Our target is a DegV family protein from an Anaerolineae bacterium, or possibly one domain of it. The site is a largely hydrophobic stretch of strands and flanking helices, with charged residues around its rim.

Here is the target sequence: MKAITKALDDLMPRTFVTAGLDTLEFLRRSGRMNVFLAGIGSLLQLKPILTIKQGLPGSEKVRTSKKANERLIKMLKDNLPIERFAMLHTNVAEKAEAFRIQVMDFLPKHKVFSMDITPVIGAHIGPGAVGYALVSERTIQ

And here is the starting design, a helical minibinder of 63 residues: DYYFASALSYYVLLKLTGDNKERVKAVLAAVKEEEERAKDDEDYREMFREIREEAERELKKLD

In silico complex, binder last:
Amino acid sequence: MKAITKALDDLMPRTFVTAGLDTLEFLRRSGRMNVFLAGIGSLLQLKPILTIKQGLPGSEKVRTSKKANERLIKMLKDNLPIERFAMLHTNVAEKAEAFRIQVMDFLPKHKVFSMDITPVIGAHIGPGAVGYALVSERTIQ
Amino acid sequence: DYYFASALSYYVLLKLTGDNKERVKAVLAAVKEEEERAKDDEDYREMFREIREEAERELKKLD
């Protein structure tokens, strides 16, 4: 992956980003909903989770908001100890704060931020997403 | 979806390391390269432009 620069070589291998999307609305607006309707059959059971490990994209699907929440927490715990942390959200600050409180004992006392998603990036994620970005003290697995 | 992952990664790194002038400079340089690489894709070019402008603002605060 050519996205990693020499000046950031000490951070990128330790950087993990994830977000649970609230609905398939982003996919619907992008024109990809037709594929899901034809192949999947039930929109109520899909909770997409976006991941970016060391700058490399990935995704997962879970069936419920509860499972999505549990998955986000597990991935956070898998990357302890955390050096830097930021909550990510698209227009759902209350949900983001609830998650932060749920995991606050694992977060560093300093260098914890709230992150505003830019308008253009936010258009690709869609409203109702909650996630986080972290720099671990260890390389992301 | 390389451009999206790249854009979000640099934006996150900018916010997580914005207290370090050398790291902000590194993000700025990387984003400038991505902005040029994406010149034929207006959505991604604009996405990188937003990040570049934010990095420039952060760098000015550190002066």
């Amino acid at each position: 992956m050519k996205a990693i620069t020499k000046a950031l070589d000490d951070l990128m291998p330790r950087t993990f980003v994830t977000a649970g999307l609230d609905t398939l609305e982003f996919l619907r607006r992008s024109g990809r909903m037709n594929v899901f309707l034809a192949g999947i059959g039930s929109l109520l059971q899909l909770k997409p989770i976006l991941t970016i490990k060391q700058g490399l994209p990935g995704s997962e699907k879970v069936r419920t908001s509860k499972k999505a929440n549990e998955r986000l927490i597990k991935m956070l715990k898998d990357n302890l100890p955390i050096e830097r942390f930021a909550m990510l959200h698209t227009n759902v600050a209350e949900k983001a704060e609830a998650f932060r409180i749920q995991v606050m004992d694992f977060l560093p006392k300093h260098k914890v931020f709230s992150m505003d998603i830019t308008p253009v990036i936010g258009a690709h994620i869609g409203p109702g997403a909650v996630g986080y970005a972290l720099v671990s003290e260890r390389t992301i697995q | 979806d390389y451009y999206f992952a790249s854009a979000l990664s640099y934006y996150v790194l900018l916010k997580l390391t914005g207290d370090n002038k050398e790291r902000v400079k590194a993000v700025l340089a990387a984003v400038k390269e991505e902005e040029e690489r994406a010149k034929d894709d207006e959505d991604y070019r604009e996405m990188f432009r937003e990040i570049r402008e934010e990095a420039e603002r952060e760098l000015k605060k550190l002066d």

Every structure and effect you will hear about comes from a computational prediction, and none has been measured.

At the outset, the binder's first helix lies across the strands, its second rests against the target's N-terminal helix, and its third reaches the target's Val120 and Ile121. We compare each candidate with the reference, the best design up to that point, which serves as its parent.

We begin with D19N, and the predicted association with the target seems to hold. The binder's Asp19, in the loop after the first helix, forms a salt bridge with the target's Arg84. Neutral asparagine has no stable partner, which suggests that this bridge contributes little here. The reference stays.

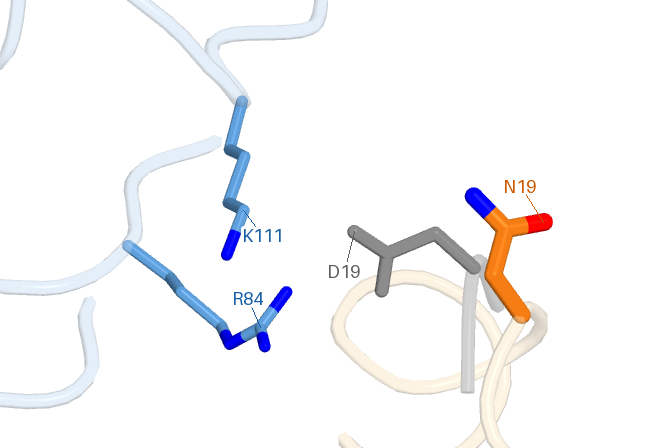
D19N beside the target's Arg84 and Lys111, with the old side chain in gray, the new one in orange and target residues in blue. These views use one predicted model apiece and draw its polar contacts as dashes; a bond that most other predictions lack is treated as absent in the text.

R23G is likely neutral for predicted binding. In the binder's second helix, Arg23 pairs with the target's Asp10 and lies against Leu11, but also sits near the positive Arg14 and Arg84. Glycine only grazes the target's Ala7. Attraction and repulsion may be disappearing together, and we keep the arginine.

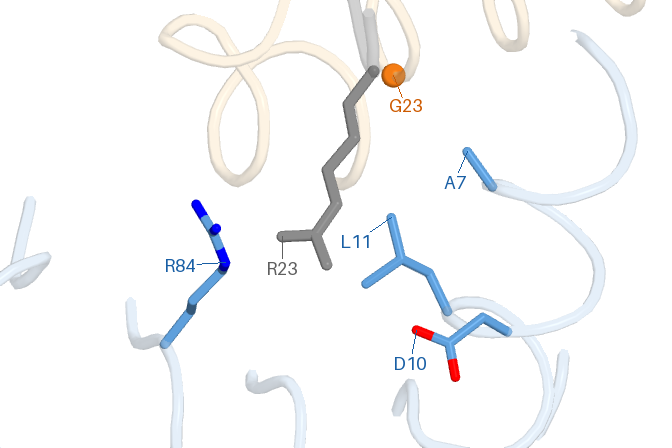
R23G with the target's Ala7, Asp10, Leu11 and Arg84.

With R23K/A26K/I51L in place, the target is predicted to be engaged as well as by the reference. The binder's Lys23 loses the bridge to Asp10 yet remains near the target's Arg84. Lys26 adds the target's Ala7 to alanine's contact with Leu8, while Leu51, in the third helix, gives up a faint touch on the target's Ile121. Gains and losses may cancel, and none of these replacements is retained.

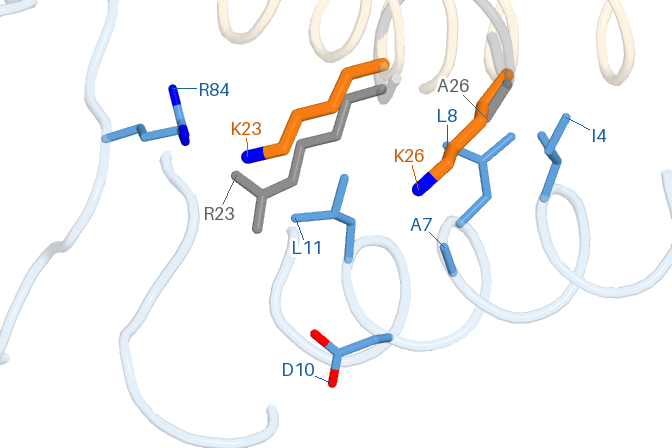
R23K and A26K with the target's Ile4, Ala7, Leu8, Asp10, Leu11 and Arg84.

With Y2I/A5N/A26I, the modelled association seems to deteriorate. The binder cannot be placed reliably, so we have only the old contacts to go on. Its Tyr2 has no regular partner, Ala5 sits against the target's Ile52 and Pro57, and Ala26 meets the target's Leu8. Polar asparagine may suit that greasy patch poorly, but we cannot separate the three replacements, and we drop them.

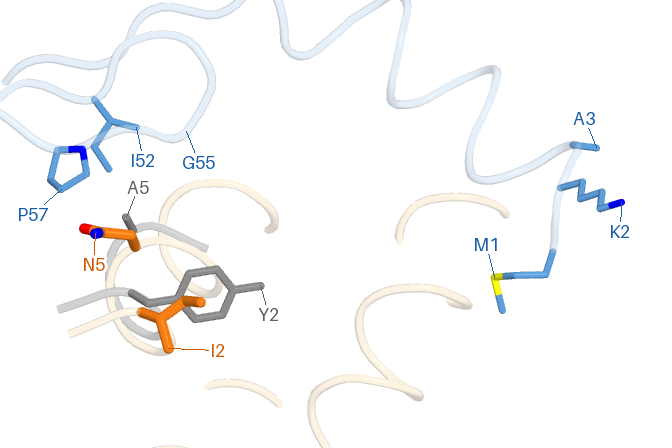
A5N and Y2I with the target's Met1, Lys2, Ala3, Ile52, Gly55 and Pro57.

Y11V/L16M is expected to leave binding much as it is. The binder's Tyr11 covers the target's Met115, Thr118 and Ile121 and hydrogen-bonds to the backbone of Asp116, whereas valine meets only Val120. Met16 preserves leucine's backbone hydrogen bond to the target's Arg84 and its place on the strands, trading Leu134 for Phe113 and Val135. One replacement could be offsetting the other. The reference is unchanged.

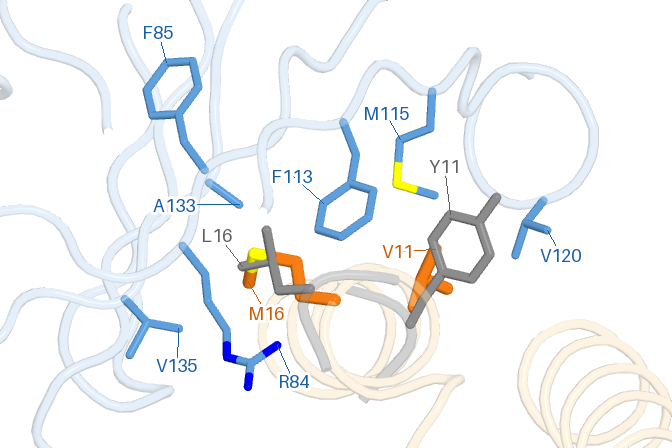
L16M and Y11V with the target's Arg84, Phe85, Phe113, Met115, Val120, Ala133 and Val135.

With S6A/I51V, the model has the target engaged about as well as before. Neither serine nor alanine at binder position 6 makes a lasting contact, and valine at 51 brushes the target's Ile121 just as isoleucine does. These look like peripheral changes, and we leave them behind.

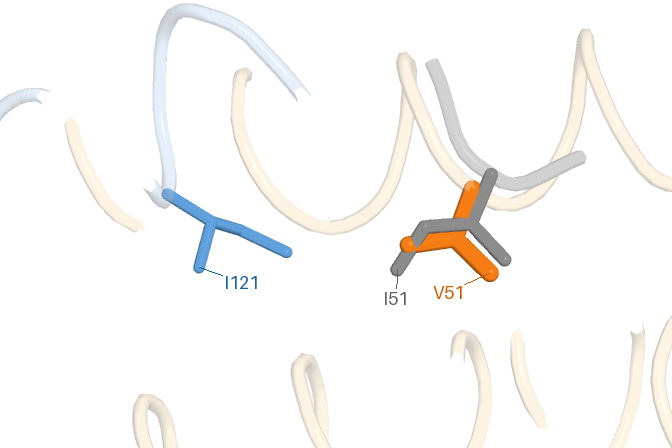
I51V near the target's Ile121.

With K15E/L16T, the predicted association deteriorates sharply, and no dependable binding arrangement emerges. In the reference, the binder's Lys15 lies along the target's Met115, and Leu16 nestles among Arg84, Phe85, Ala86, Ala133 and Leu134. Threonine is shorter, more polar and less comfortable in a helix, so it may fill that spot badly. The charge reversal at 15 could also be responsible. We discard both.

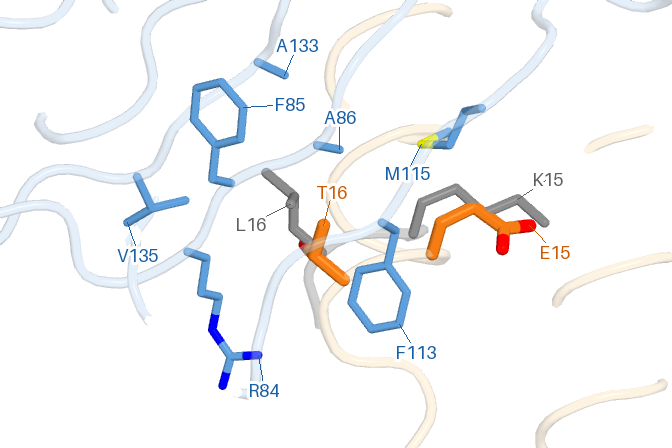
L16T and K15E with the target's Arg84, Phe85, Ala86, Phe113, Met115, Ala133 and Val135.

I51M is likely beneficial for binding, according to the prediction. The binder's Ile51 hardly reaches the target's Ile121, and methionine has no consistent target contact at all, so local contacts do not explain the gain. Elsewhere, the binder's Arg23 finds the target's Glu83 while some hydrophobic contacts lapse, perhaps reflecting a small shift in how the helices sit. This candidate becomes the reference.

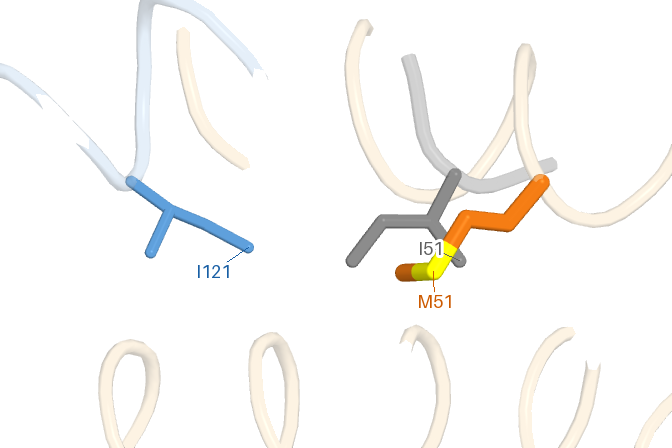
I51M near the target's Ile121.

With A5P/L8I in place, the target is predicted to be engaged better than by the reference. The binder's Pro5 keeps alanine's contact with the target's Pro57 and adds Val35. Proline is often tolerated in a helix's first turn, and its ring offers more nonpolar surface. The binder's Ile8 retains the target's Ile52 and Ile121 but releases Val17, which the binder's Val12 picks up. The pair may fit this hydrophobic surface more snugly, and we carry both forward.

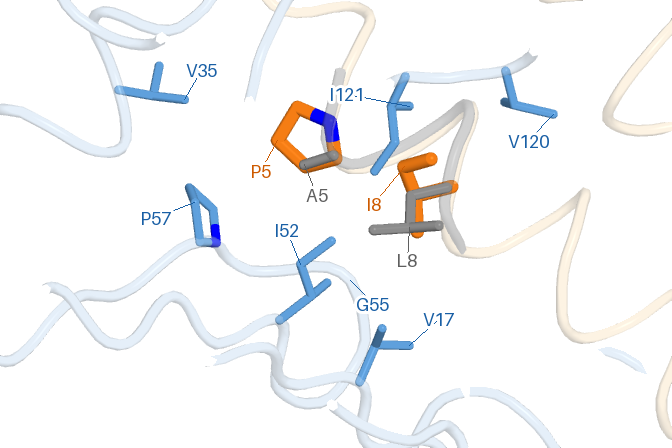
L8I and A5P with the target's Val17, Val35, Ile52, Gly55, Pro57, Val120 and Ile121.

With F4Y/D19W, the computed association seems to deteriorate badly, and the binder's position becomes uncertain. Its Phe4 sits among the target's Met33, Phe36, Ile121 and His124, where an added hydroxyl might be hard to accommodate. Its Asp19, now bridging the target's Arg84 and Lys111, gives way to a bulky, uncharged ring. Either could do the damage, and we keep neither.

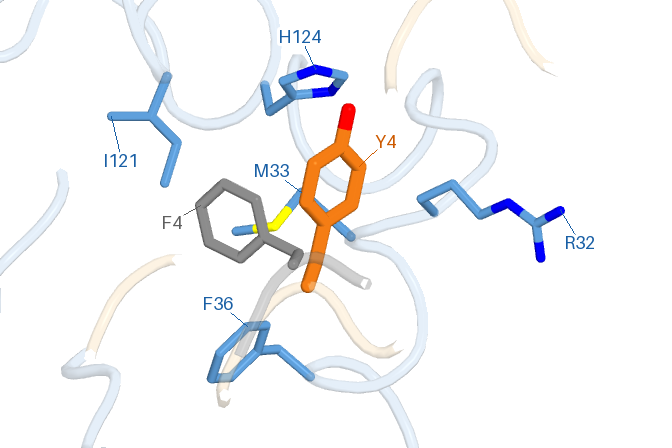
F4Y with the target's Arg32, Met33, Phe36, Ile121 and His124.

Y10F/D19E is predicted to be strongly detrimental to binding. The binder's Phe10 meets the target's Leu8 as tyrosine does. Glu19 keeps the negative charge but loses the bridges to the target's Arg84 and Lys111, and the nearby binder Leu16 slips from Ala86 and Phe113. Side-chain length may matter at 19, although the earlier asparagine result cautions against blaming the bridges alone, and the missing hydroxyl at 10 could contribute. The reference stands.

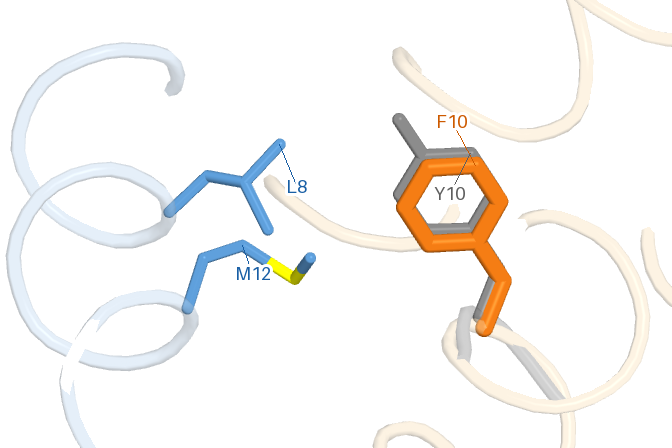
Y10F with the target's Leu8 and Met12.

With D1Y/S9A/Y44D, the modelled engagement is far worse than the reference's. The binder's Tyr1 loses aspartate's fleeting contact with the target's Arg32, while Ala9 meets the target's Met12 as serine does. Asp44 swaps tyrosine's packing against Arg32 for a salt bridge, but the binder's Asp43 loses its own bridge to that arginine. The new charge may merely displace an existing partner, though we cannot assign the loss to one replacement. We set all three aside.

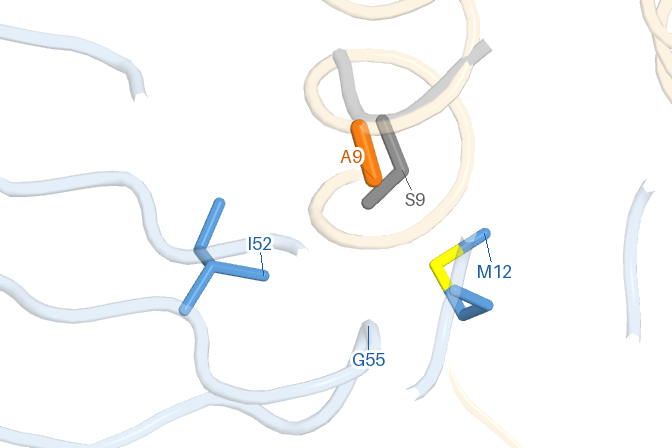
S9A with the target's Met12, Ile52 and Gly55.

With A30M, the predicted association falls off steeply. The binder's Ala30, in the second helix, only skims the target's Leu8. Methionine reaches the target's Thr5, but the binder's Tyr10 and Ala26 lose the target's Leu8 and Ala7, respectively. The longer side chain may be pushing the target's N-terminal helix away. Alanine stays.

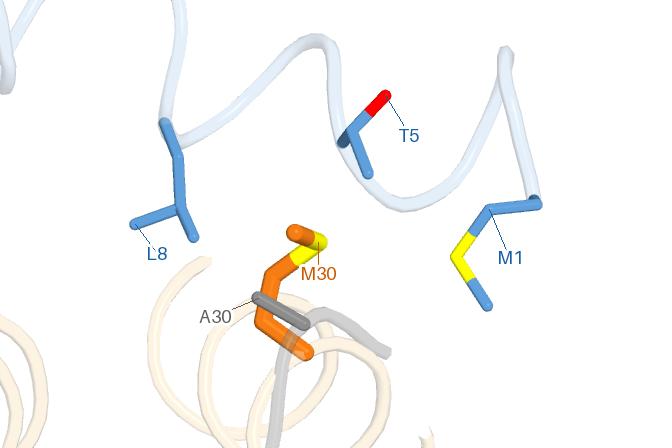
A30M with the target's Met1, Thr5 and Leu8.

K15N/R23Y is expected to be detrimental to binding. The binder's Asn15 keeps the target's Met115 but loses Phe113, which lysine's longer chain reaches. Tyr23 lies against the target's Ala7 and Leu11 and hydrogen-bonds to Asp10, giving up the bridge to Glu83. With the binder's Leu16 also leaving Phe113, poorer coverage of that ring is one possible cause. We pass over this pair.

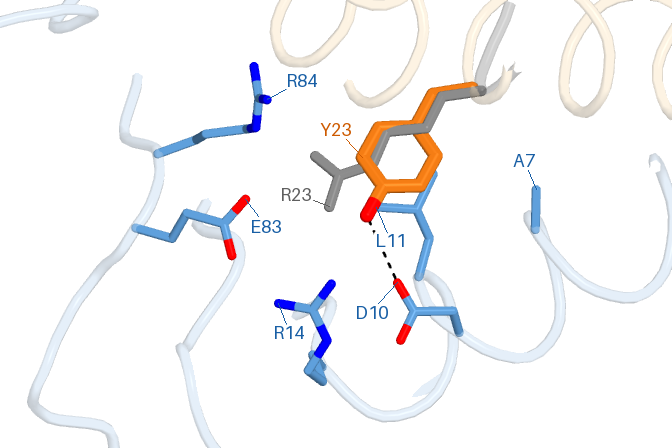
R23Y with the target's Ala7, Asp10, Leu11, Arg14, Glu83 and Arg84.

With Y2H/F4M/L16M in place, the target is engaged better in the prediction. The binder's His2, like tyrosine, just brushes the target's Val35. Met4 keeps the target's Met33, Ile121 and His124, leaving Phe36 to the binder's Pro5. Met16 has the same partners as leucine, and the binder's Val12 moves from the target's Val17 to Leu88. Flexible methionines may let the first helix settle more comfortably, but the credit belongs to the set, which becomes our reference.

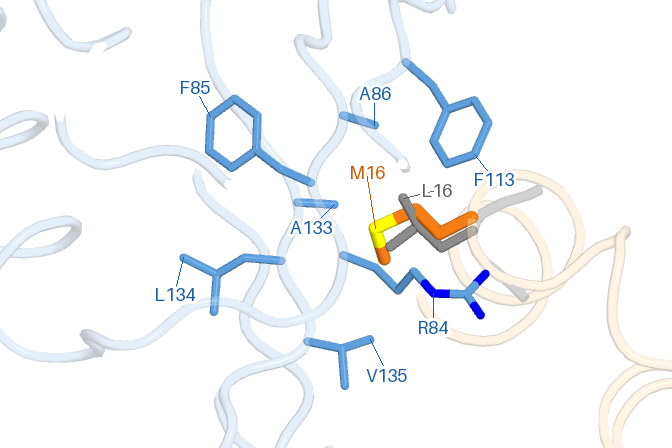
L16M with the target's Arg84, Phe85, Ala86, Phe113, Ala133, Leu134 and Val135.

With A30D, the modelled association seems to deteriorate severely. Where the binder's alanine scarcely meets the target's Leu8, aspartate presses a charge against it. Since nonpolar methionine also fares badly here, limited room is a plausible shared explanation, with the charge perhaps an added burden. We keep alanine.

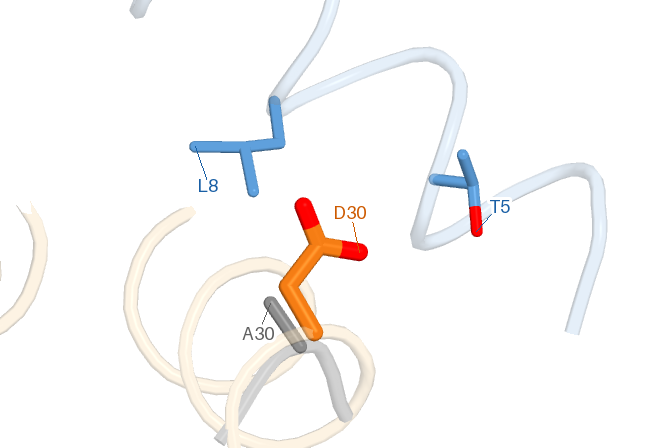
A30D with the target's Thr5 and Leu8.

S9T is likely neutral for predicted binding. The binder's Ser9 lightly touches the target's Met12, Ile52 and Gly55, while threonine, with its extra methyl, settles against Met12. That closer contact brings no clear benefit, and serine remains.

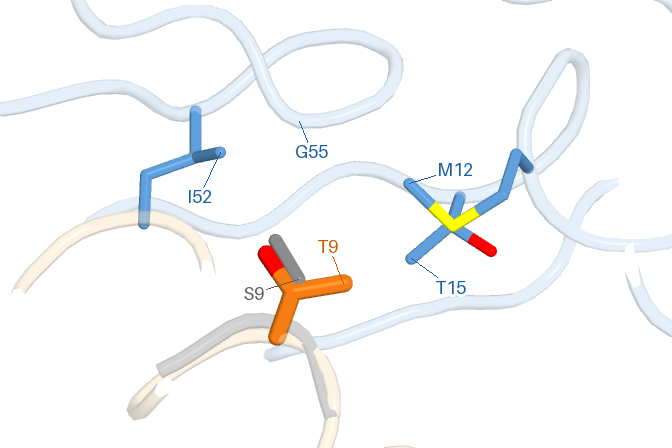
S9T with the target's Met12, Thr15, Ile52 and Gly55.

The best design overall, then, carries Y2H/F4M/A5P/L8I/L16M/I51M. Its interface is modelled with confidence, and it is predicted to bind far better than the starting design.

Here is its sequence: DHYMPSAISYYVLLKMTGDNKERVKAVLAAVKEEEERAKDDEDYREMFREMREEAERELKKLD

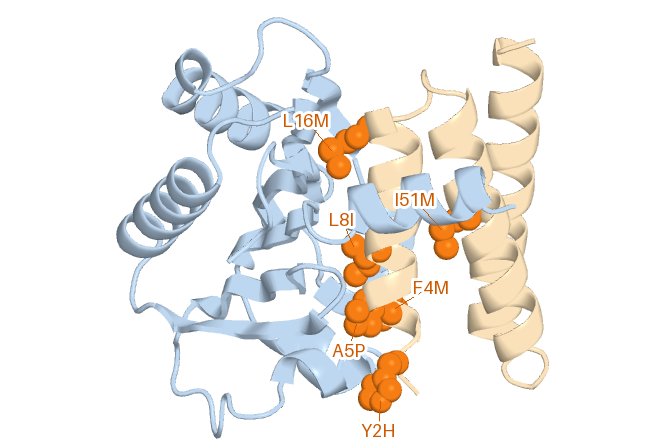
The whole final complex, with the target in pale blue, the binder in pale orange and side chains that differ from the start as orange spheres.

So what does this target want from a binder? The predictions favor a first helix with a well-fitted hydrophobic face. That means methionine at binder position 4 against the target's Met33, Ile121 and His124, proline at 5 against Val35, Phe36, Ile52 and Pro57, and isoleucine at 8 between Ile52 and Ile121. Further along, the binder's Val12 and Leu13 continue that face, and position 16 suits methionine or leucine, resting on the target's strands with a backbone hydrogen bond to Arg84.

Around the rim, the predictions favor keeping the binder's Lys15 along the target's Met115, Asp19 near Arg84 and Lys111, and Asp43 and Tyr44 beside Arg32. Binder position 23 tolerates some variety, and methionine is preferred at 51 without a direct contact to explain it.

The clearest thing to avoid is a larger or charged side chain at binder position 30, where alanine faces the target's Leu8. More polar residues at 4, 5 and 16, and replacing lysine at 15 or enlarging aspartate at 19, also look risky, though that evidence comes from combined replacements. In these predictions, the fit of the nonpolar surfaces appears to matter more than an extra contact or salt bridge.